User: The target is the Staphylococcus protein vraC: MQYYLKDGEERRTVTFQESDVQKYCLLFNIEFNGHVPTLMCAKLWPEFEIYKSFVKETLILKETYIKEINKLVTNEEYSAILRKISEKIIKNIVKYRYSLEINKNNYKCIYIEQEFIEVKR

The starting design is a 92-residue minibinder: RYEVQFRSRGLEPMLVANGALGVVGISPGGTLSIIPAEDTEDSEGWYTINLTSDSPDFTEARARRIARLFERNVRRFYRDAKISARVRELPN

In silico complex, binder last:
Amino acid sequence: MQYYLKDGEERRTVTFQESDVQKYCLLFNIEFNGHVPTLMCAKLWPEFEIYKSFVKETLILKETYIKEINKLVTNEEYSAILRKISEKIIKNIVKYRYSLEINKNNYKCIYIEQEFIEVKR
Amino acid sequence: RYEVQFRSRGLEPMLVANGALGVVGISPGGTLSIIPAEDTEDSEGWYTINLTSDSPDFTEARARRIARLFERNVRRFYRDAKISARVRELPN
Repeated sequence: MQYYLKDGEERRTVTFQESDVQKYCLLFNIEFNGHVPTLMCAKLWPEFEIYKSFVKETLILKETYIKEINKLVTNEEYSAILRKISEKIIKNIVKYRYSLEINKNNYKCIYIEQEFIEVKR
Repeated sequence: RYEVQFRSRGLEPMLVANGALGVVGISPGGTLSIIPAEDTEDSEGWYTINLTSDSPDFTEARARRIARLFERNVRRFYRDAKISARVRELPN
């Protein structure tokens, strides 16, 4: 179930199906070991409304920071939280910084922070 | 410097982009752009991803290996998707 809390934060419940993870690992020549590769979490972006708002523009992925606290296990349910950290607009260029946090119950698993540059028409 | 260009449909662009970034390395300087195809009837759902890296290990040979492996693996494991990949040398 999807819902919004407010002010640039969006929360969702997510599961990484083992077959999807195995196919991802085959695509990128990663050994499958029962865990979800951290950058596979990028598949979650289309499930967030914030992503839909800029997916149709040219997007440059400039910086990525990753912190792995606990590994994600396939077929397990997690809470995913997307937060907008900053936005700067200069003419037809928008610079975004977002964080994606993935947790299970009360403990943290994955934190990803990315800076995007969107070039509007 | 070298760039791998993927033209693709049927795979989520952020999944492909971030997976490719993981292959070339986040630091130093894997950089990519995601460009939606021009808005024409025949280009609906297509996108271009340009991947480059500042790493000295991102040689022409590595770029061409990545391009071949991505084309093969997409065609083999994501049969409803389409992809073509090519490598070019960047100017200056």

How does it sit on the target?

Reply: All structures and binding outcomes here are computed predictions, not measurements. The binder's first helix lays M14 against target W45, Y51 and F116, and L15 against target Y24 and K43, while its N18 hydrogen-bonds to target Q114. Its second strand pairs with a target strand, binder L32 and I34 making backbone hydrogen bonds to target L61 and L59. Its second helix and the following loop bring F70, N73, F77 and Y78 onto the target stretch from K23 to N29.

Each mutant is made from, and compared with, the incumbent, meaning the best design so far.

User: Does the L15S mutant bind more tightly or more loosely than the starting design?

Reply: Far more loosely, by prediction. Binder L15 rests on the ring of target Y24 and on K43, and with serine there is no reliable bound pose. Serine is probably too short to cover that surface. The starting design remains the incumbent.

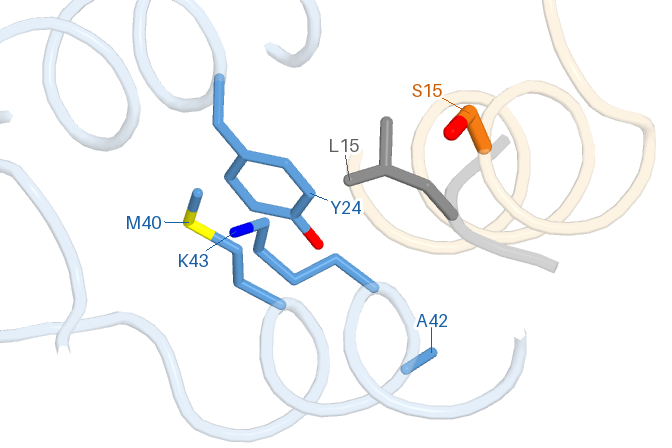
L15S is laid onto the earlier pose, with the old side chain gray, the new one orange, and target Y24, M40, A42 and K43 blue. Here and below, any dashes link polar atoms that lie close in one sampled model; some don't hold up in repeat predictions, and the text doesn't count them.

User: Tighter or looser binding after N73F?

Reply: Much looser, as modelled. Binder N73, in the second helix, hydrogen-bonds to target N29 and to the backbone of target L26 and L27. The mutant cannot be placed with confidence. A phenyl ring is bulkier and cannot make the amide's hydrogen bonds, either of which could explain the loss. The edit is dropped.

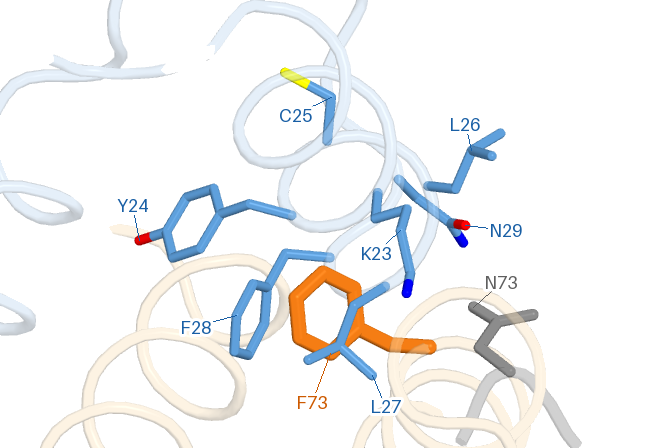
N73F is overlaid on the earlier pose, beside target residues K23 through N29.

User: Suppose G30T is introduced. What happens to binding?

Reply: It is predicted to improve. Binder G30, in the second strand, has no steady contact with the target, and threonine only grazes target L61 and K62, so contacts explain little. Threonine generally suits strands better than flexible glycine does, and it may steady the strand that pairs with the target. The G30T mutant becomes the incumbent.

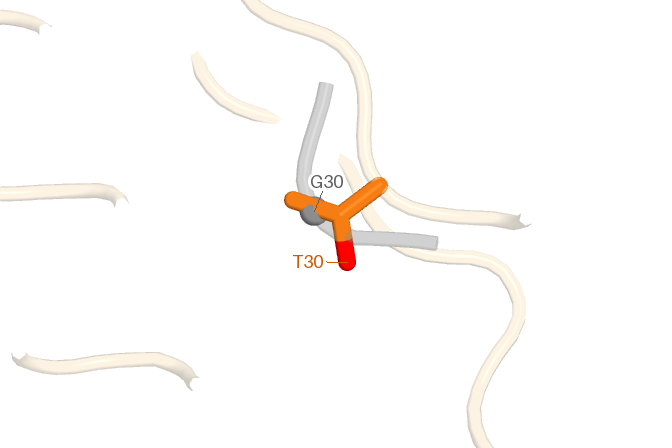
G30T is shown with no target residue near enough to draw.

User: What is the binding consequence of F77V?

Reply: Essentially unaltered binding is predicted. Binder F77, in the second helix, leans on target L26. Valine keeps that contact and also meets target K23, which suggests that an aromatic ring is unnecessary here. The incumbent keeps F77.

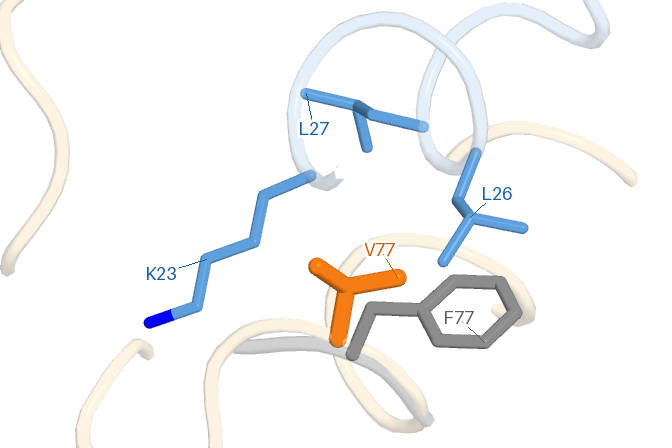
F77V is shown with target K23, L26 and L27.

User: Does binding get worse or better with M14L?

Reply: Most likely neither, according to the prediction. In the first helix, leucine retains methionine's contacts with target W45 and Y51 but loses the one with F116. Another nonpolar side chain of similar size apparently serves this aromatic patch well enough. M14 stays.

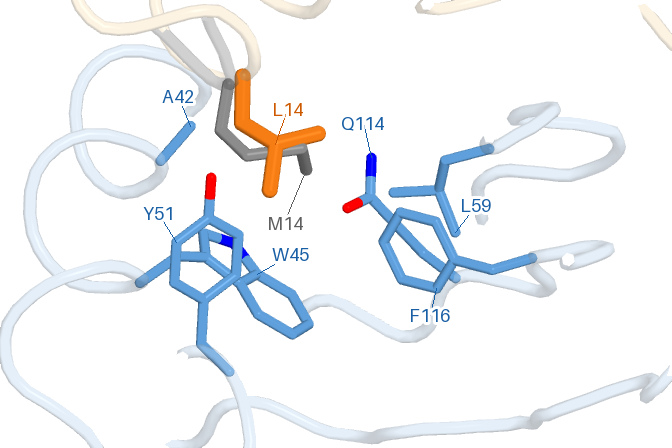
M14L is shown among target residues including W45, Y51 and F116.

User: Does the E12Q mutant bind more tightly or more loosely than the incumbent?

Reply: More tightly, by prediction. Binder E12, in the loop before the first helix, touches target P46 and hydrogen-bonds to target Y51. Glutamine keeps the P46 contact and trades the Y51 bond for one to the backbone of target K43, which it also lies against. Elsewhere, binder M14 gains contact with target P46, and binder V74 loses target L27.

Unlike a carboxylate, an amide can donate a hydrogen bond to a backbone carbonyl, and it costs less to take out of water. Either may be the advantage. E12Q joins G30T in the incumbent.

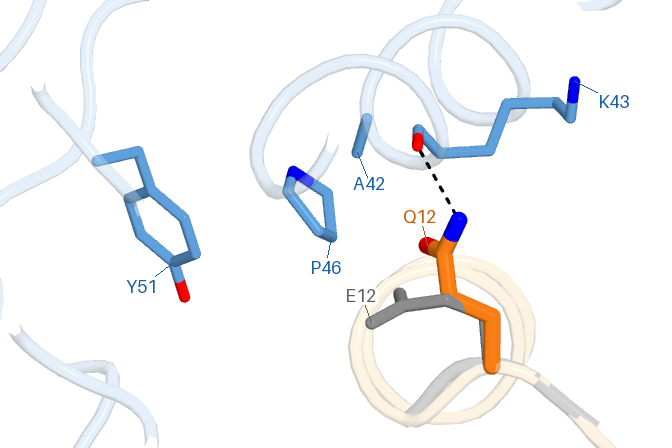
E12Q is shown with target A42, K43, P46 and Y51.

User: Tighter or looser after Y78V?

Reply: Far looser is the expectation. Binder Y78, in the loop after the second helix, lies across target K23 and L27. With valine, no dependable pose emerges. Its short, branched side chain probably cannot span the surface that the tyrosine covers. Y78 is retained.

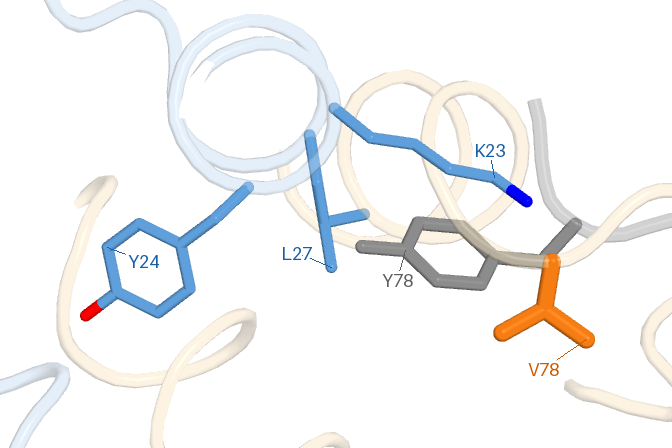
Y78V is superimposed on the earlier pose, with target K23, Y24 and L27.

User: Suppose the binder carries I34D. What happens to binding?

Reply: It is predicted to weaken sharply. Binder I34 makes a backbone hydrogen bond with target L59, and the mutant has no convincing docked position. Aspartate has the same backbone groups, so that bond alone does not explain the result. It is, however, a poor strand former, and would put a charge near a target leucine, so it may disturb the pairing. The edit is discarded.

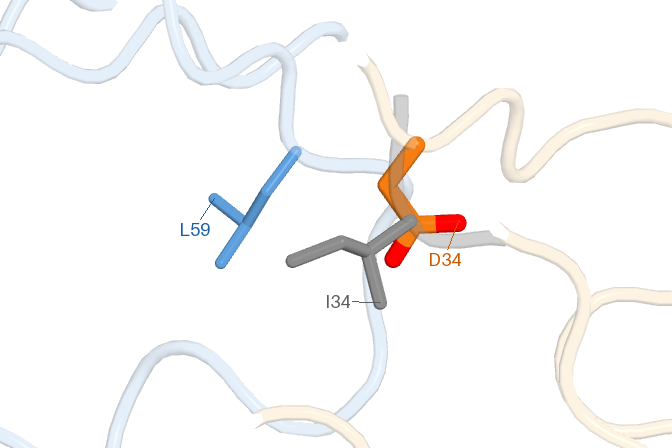
I34D is laid onto the earlier pose, next to target L59.

User: Sum up the effect of F70M on binding.

Reply: Greatly reduced binding, as computed. Binder F70, in the second helix, sits against target F28, whereas the methionine mutant finds no trustworthy pose. Losing the contact between the two rings may matter in this incumbent, but without a pose the cause is uncertain. F70 stays.

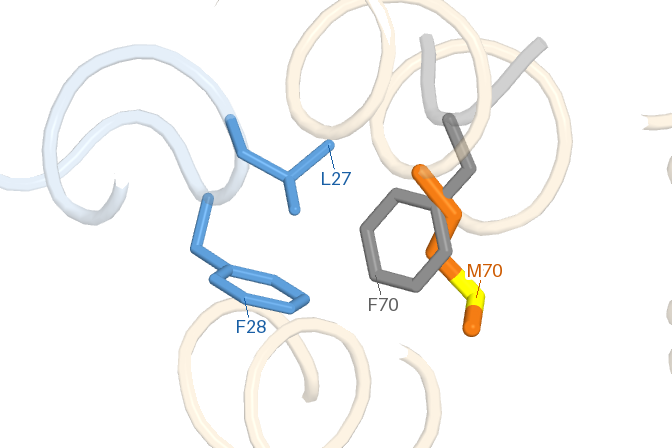
F70M is overlaid on the earlier pose, with target L27 and F28.

User: Is binding worse or better with P36K?

Reply: Much worse, the prediction says. Binder P36, in the second strand, rests against target E57, and the mutant cannot be positioned reliably. Lysine might look like a natural partner for that glutamate, but target K56 is also close. Charge repulsion, or the loss of proline's compact shape and rigid backbone, could be responsible. The incumbent keeps P36.

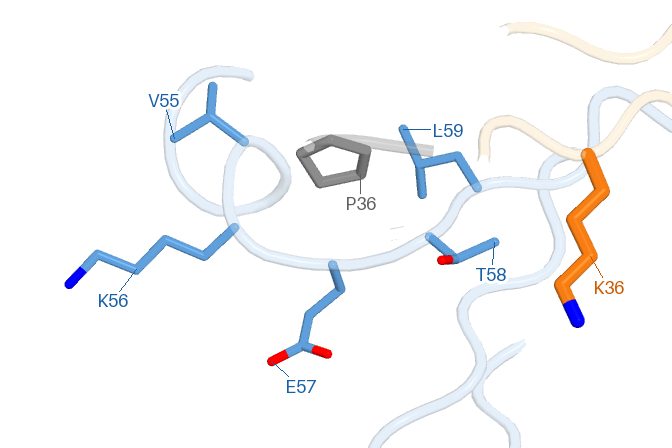
P36K is superimposed on the earlier pose, beside target V55 through L59.

User: Does the L15E mutant bind more tightly or more loosely than the incumbent?

Reply: Neither; it is predicted to bind about as well. In the incumbent, binder L15 touches target Y24, F28 and K43. Glutamate loses F28, keeps the other two and forms a salt bridge with K43. Its length and charge may compensate in a way serine could not, although serine was tried in an earlier design. L15 stays.

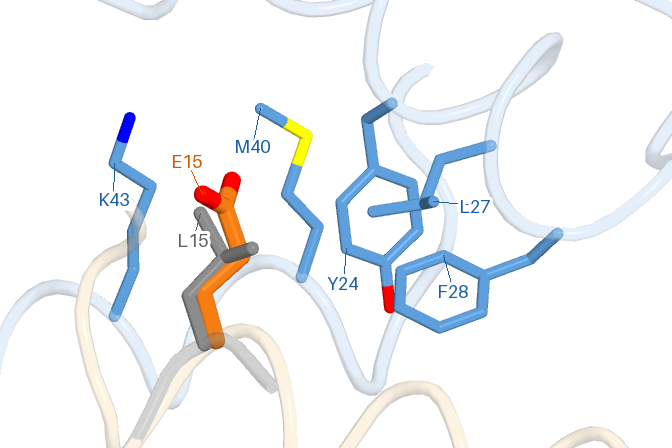
L15E is shown with target Y24, L27, F28, M40 and K43.

User: Tighter or looser with A20L?

Reply: Tighter, as modelled. Binder A20, in the first helix, only just reaches target F28, whereas leucine settles against the ring. Binder F70 and V74 also gain contact with target L27. The larger side chain seems to complete a hydrophobic cluster joining both binder helices to the target. The incumbent now carries G30T/E12Q/A20L.

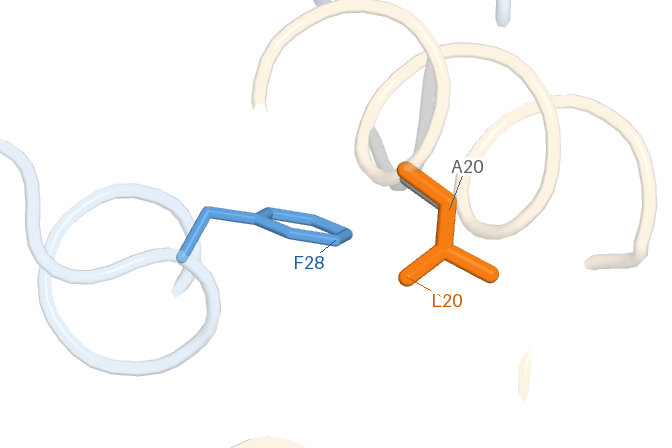
A20L is shown with target F28.

User: Suppose L69F is added. What happens to binding?

Reply: Little change is expected. Binder L69, in the second helix, merely brushes target N29. Phenylalanine lies against both target F28 and N29, and binder N18 picks up target L39. The added contacts bring no clear predicted benefit, for reasons the pose does not reveal. The edit is not carried forward.

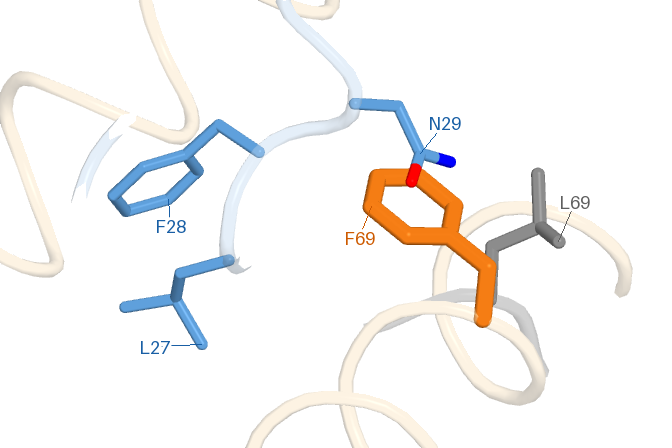
L69F is shown with target L27, F28 and N29.

User: What is the binding consequence of F77I?

Reply: Predicted binding is about the same. In this incumbent, binder F77 touches target L26, and its backbone hydrogen-bonds to target K23. Isoleucine lacks that bond but rests on target K23, L26 and L27, while binder L69 gains target N29. The changes may offset each other. F77 remains.

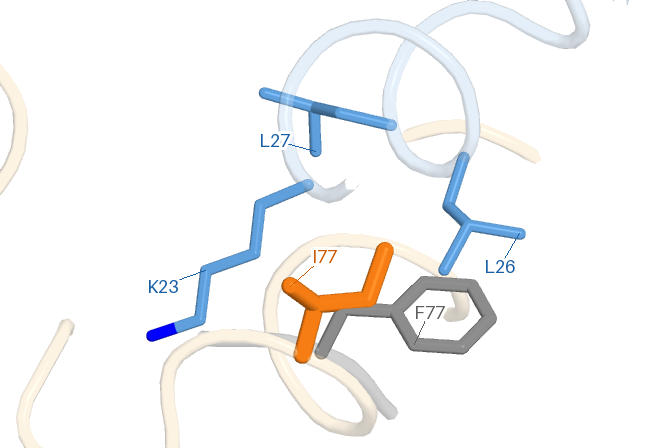
F77I is shown with target K23, L26 and L27.

User: Does binding get worse or better with F70L?

Reply: Neither, going by the prediction. Leucine touches target L27 and F28, as binder F70 does. Around it, binder L15 and L20 lose target F28, and binder V74 loses target L27. Meanwhile binder L69 gains target N29, and binder Y78 hydrogen-bonds to the backbone of target K23. The interface appears to absorb the edit by shifting its contacts. The incumbent is unchanged.

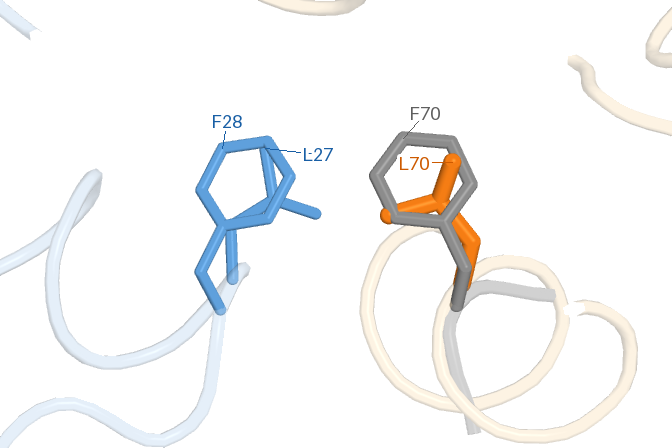
F70L is shown with target L27 and F28.

User: Does the F77M mutant bind more tightly or more loosely than the incumbent?

Reply: It is expected to bind about as well. Methionine keeps the contact with target L26 and adds packing against K23 and L27, without the backbone hydrogen bond to K23. Binder V74 loses target L27, and binder Y78 loses target K23. Together with valine and isoleucine, this suggests that position 77 accepts varied nonpolar shapes. The edit is not kept.

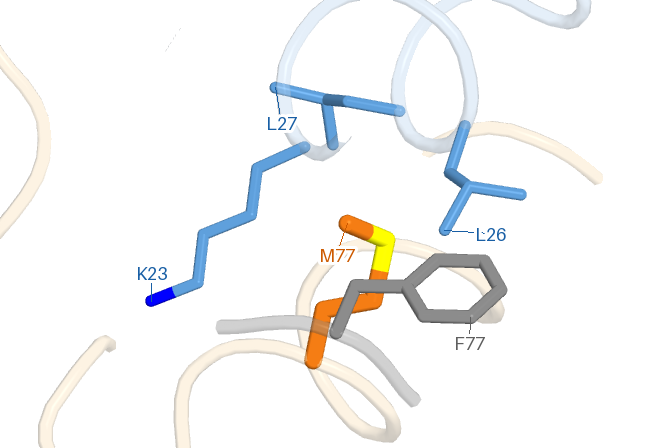
F77M is shown with target K23, L26 and L27.

User: Tighter or looser after F70A?

Reply: Neither, really, as computed. Alanine gives up target L27 and F28 and makes no lasting contact. Binder L15 also loses target F28, and binder V74 loses target L27. In return, binder L69 meets target N29, and binder Y78 hydrogen-bonds to the backbone of target K23 and Y24.

This incumbent therefore seems not to need a large side chain at position 70, despite the predicted loss with F70M. That mutant lacked A20L, so binder L20 may make the ring dispensable. The idea is tentative, since F70L is tolerated even with L20 off target F28. F70 stays.

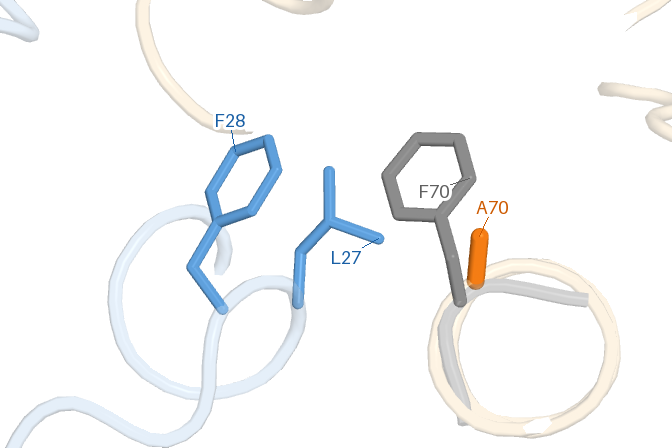
F70A is shown with target L27 and F28.

User: Suppose R64E is introduced. What happens to binding?

Reply: Hardly any change is predicted. Neither arginine nor glutamate at this second-helix position keeps contact with the target, although binder L69 gains target N29 in the mutant. The charge reversal is probably too far from the interface to matter. R64 is retained.

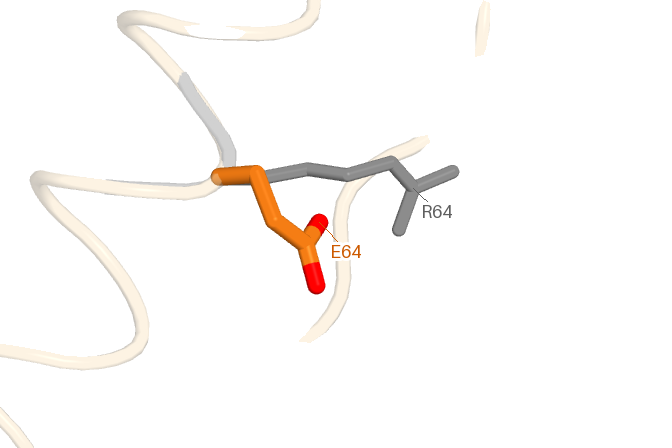
R64E is shown with no target residue close enough to draw.

User: Which design is best overall?

Reply: The G30T/E12Q/A20L mutant, which has a confidently modelled interface and is predicted to bind far better than the start: RYEVQFRSRGLQPMLVANGLLGVVGISPGTTLSIIPAEDTEDSEGWYTINLTSDSPDFTEARARRIARLFERNVRRFYRDAKISARVRELPN

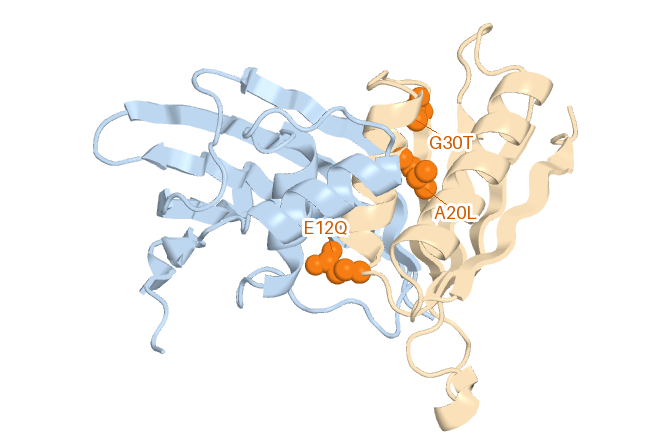
The whole final complex is shown with the target pale blue, the binder pale orange, and the side chains changed by G30T/E12Q/A20L as orange spheres.

User: What does this target want from a binder?

Reply: The predictions favor nonpolar cover for target Y24, L27 and F28, supplied by binder L15, L20, V23, F70, V74 and Y78. Within that group, they prefer leucine to alanine at 20 and tyrosine to valine at 78. They also favor amides where the target offers its backbone, with binder Q12 at target K43 and binder N73 at target L26 and L27. Along target L59 and L61, they favor a paired binder strand with threonine at 30, isoleucine at 34 and proline at 36.

There is latitude in the binder for leucine at 14, glutamate at 15, phenylalanine at 69 and several nonpolar residues at 77. Position 70 accepts leucine or alanine with L20 present, though methionine fares badly in a design without it. The predictions also argue against serine at 15, aspartate at 34, lysine at 36, phenylalanine at 73 and valine at 78.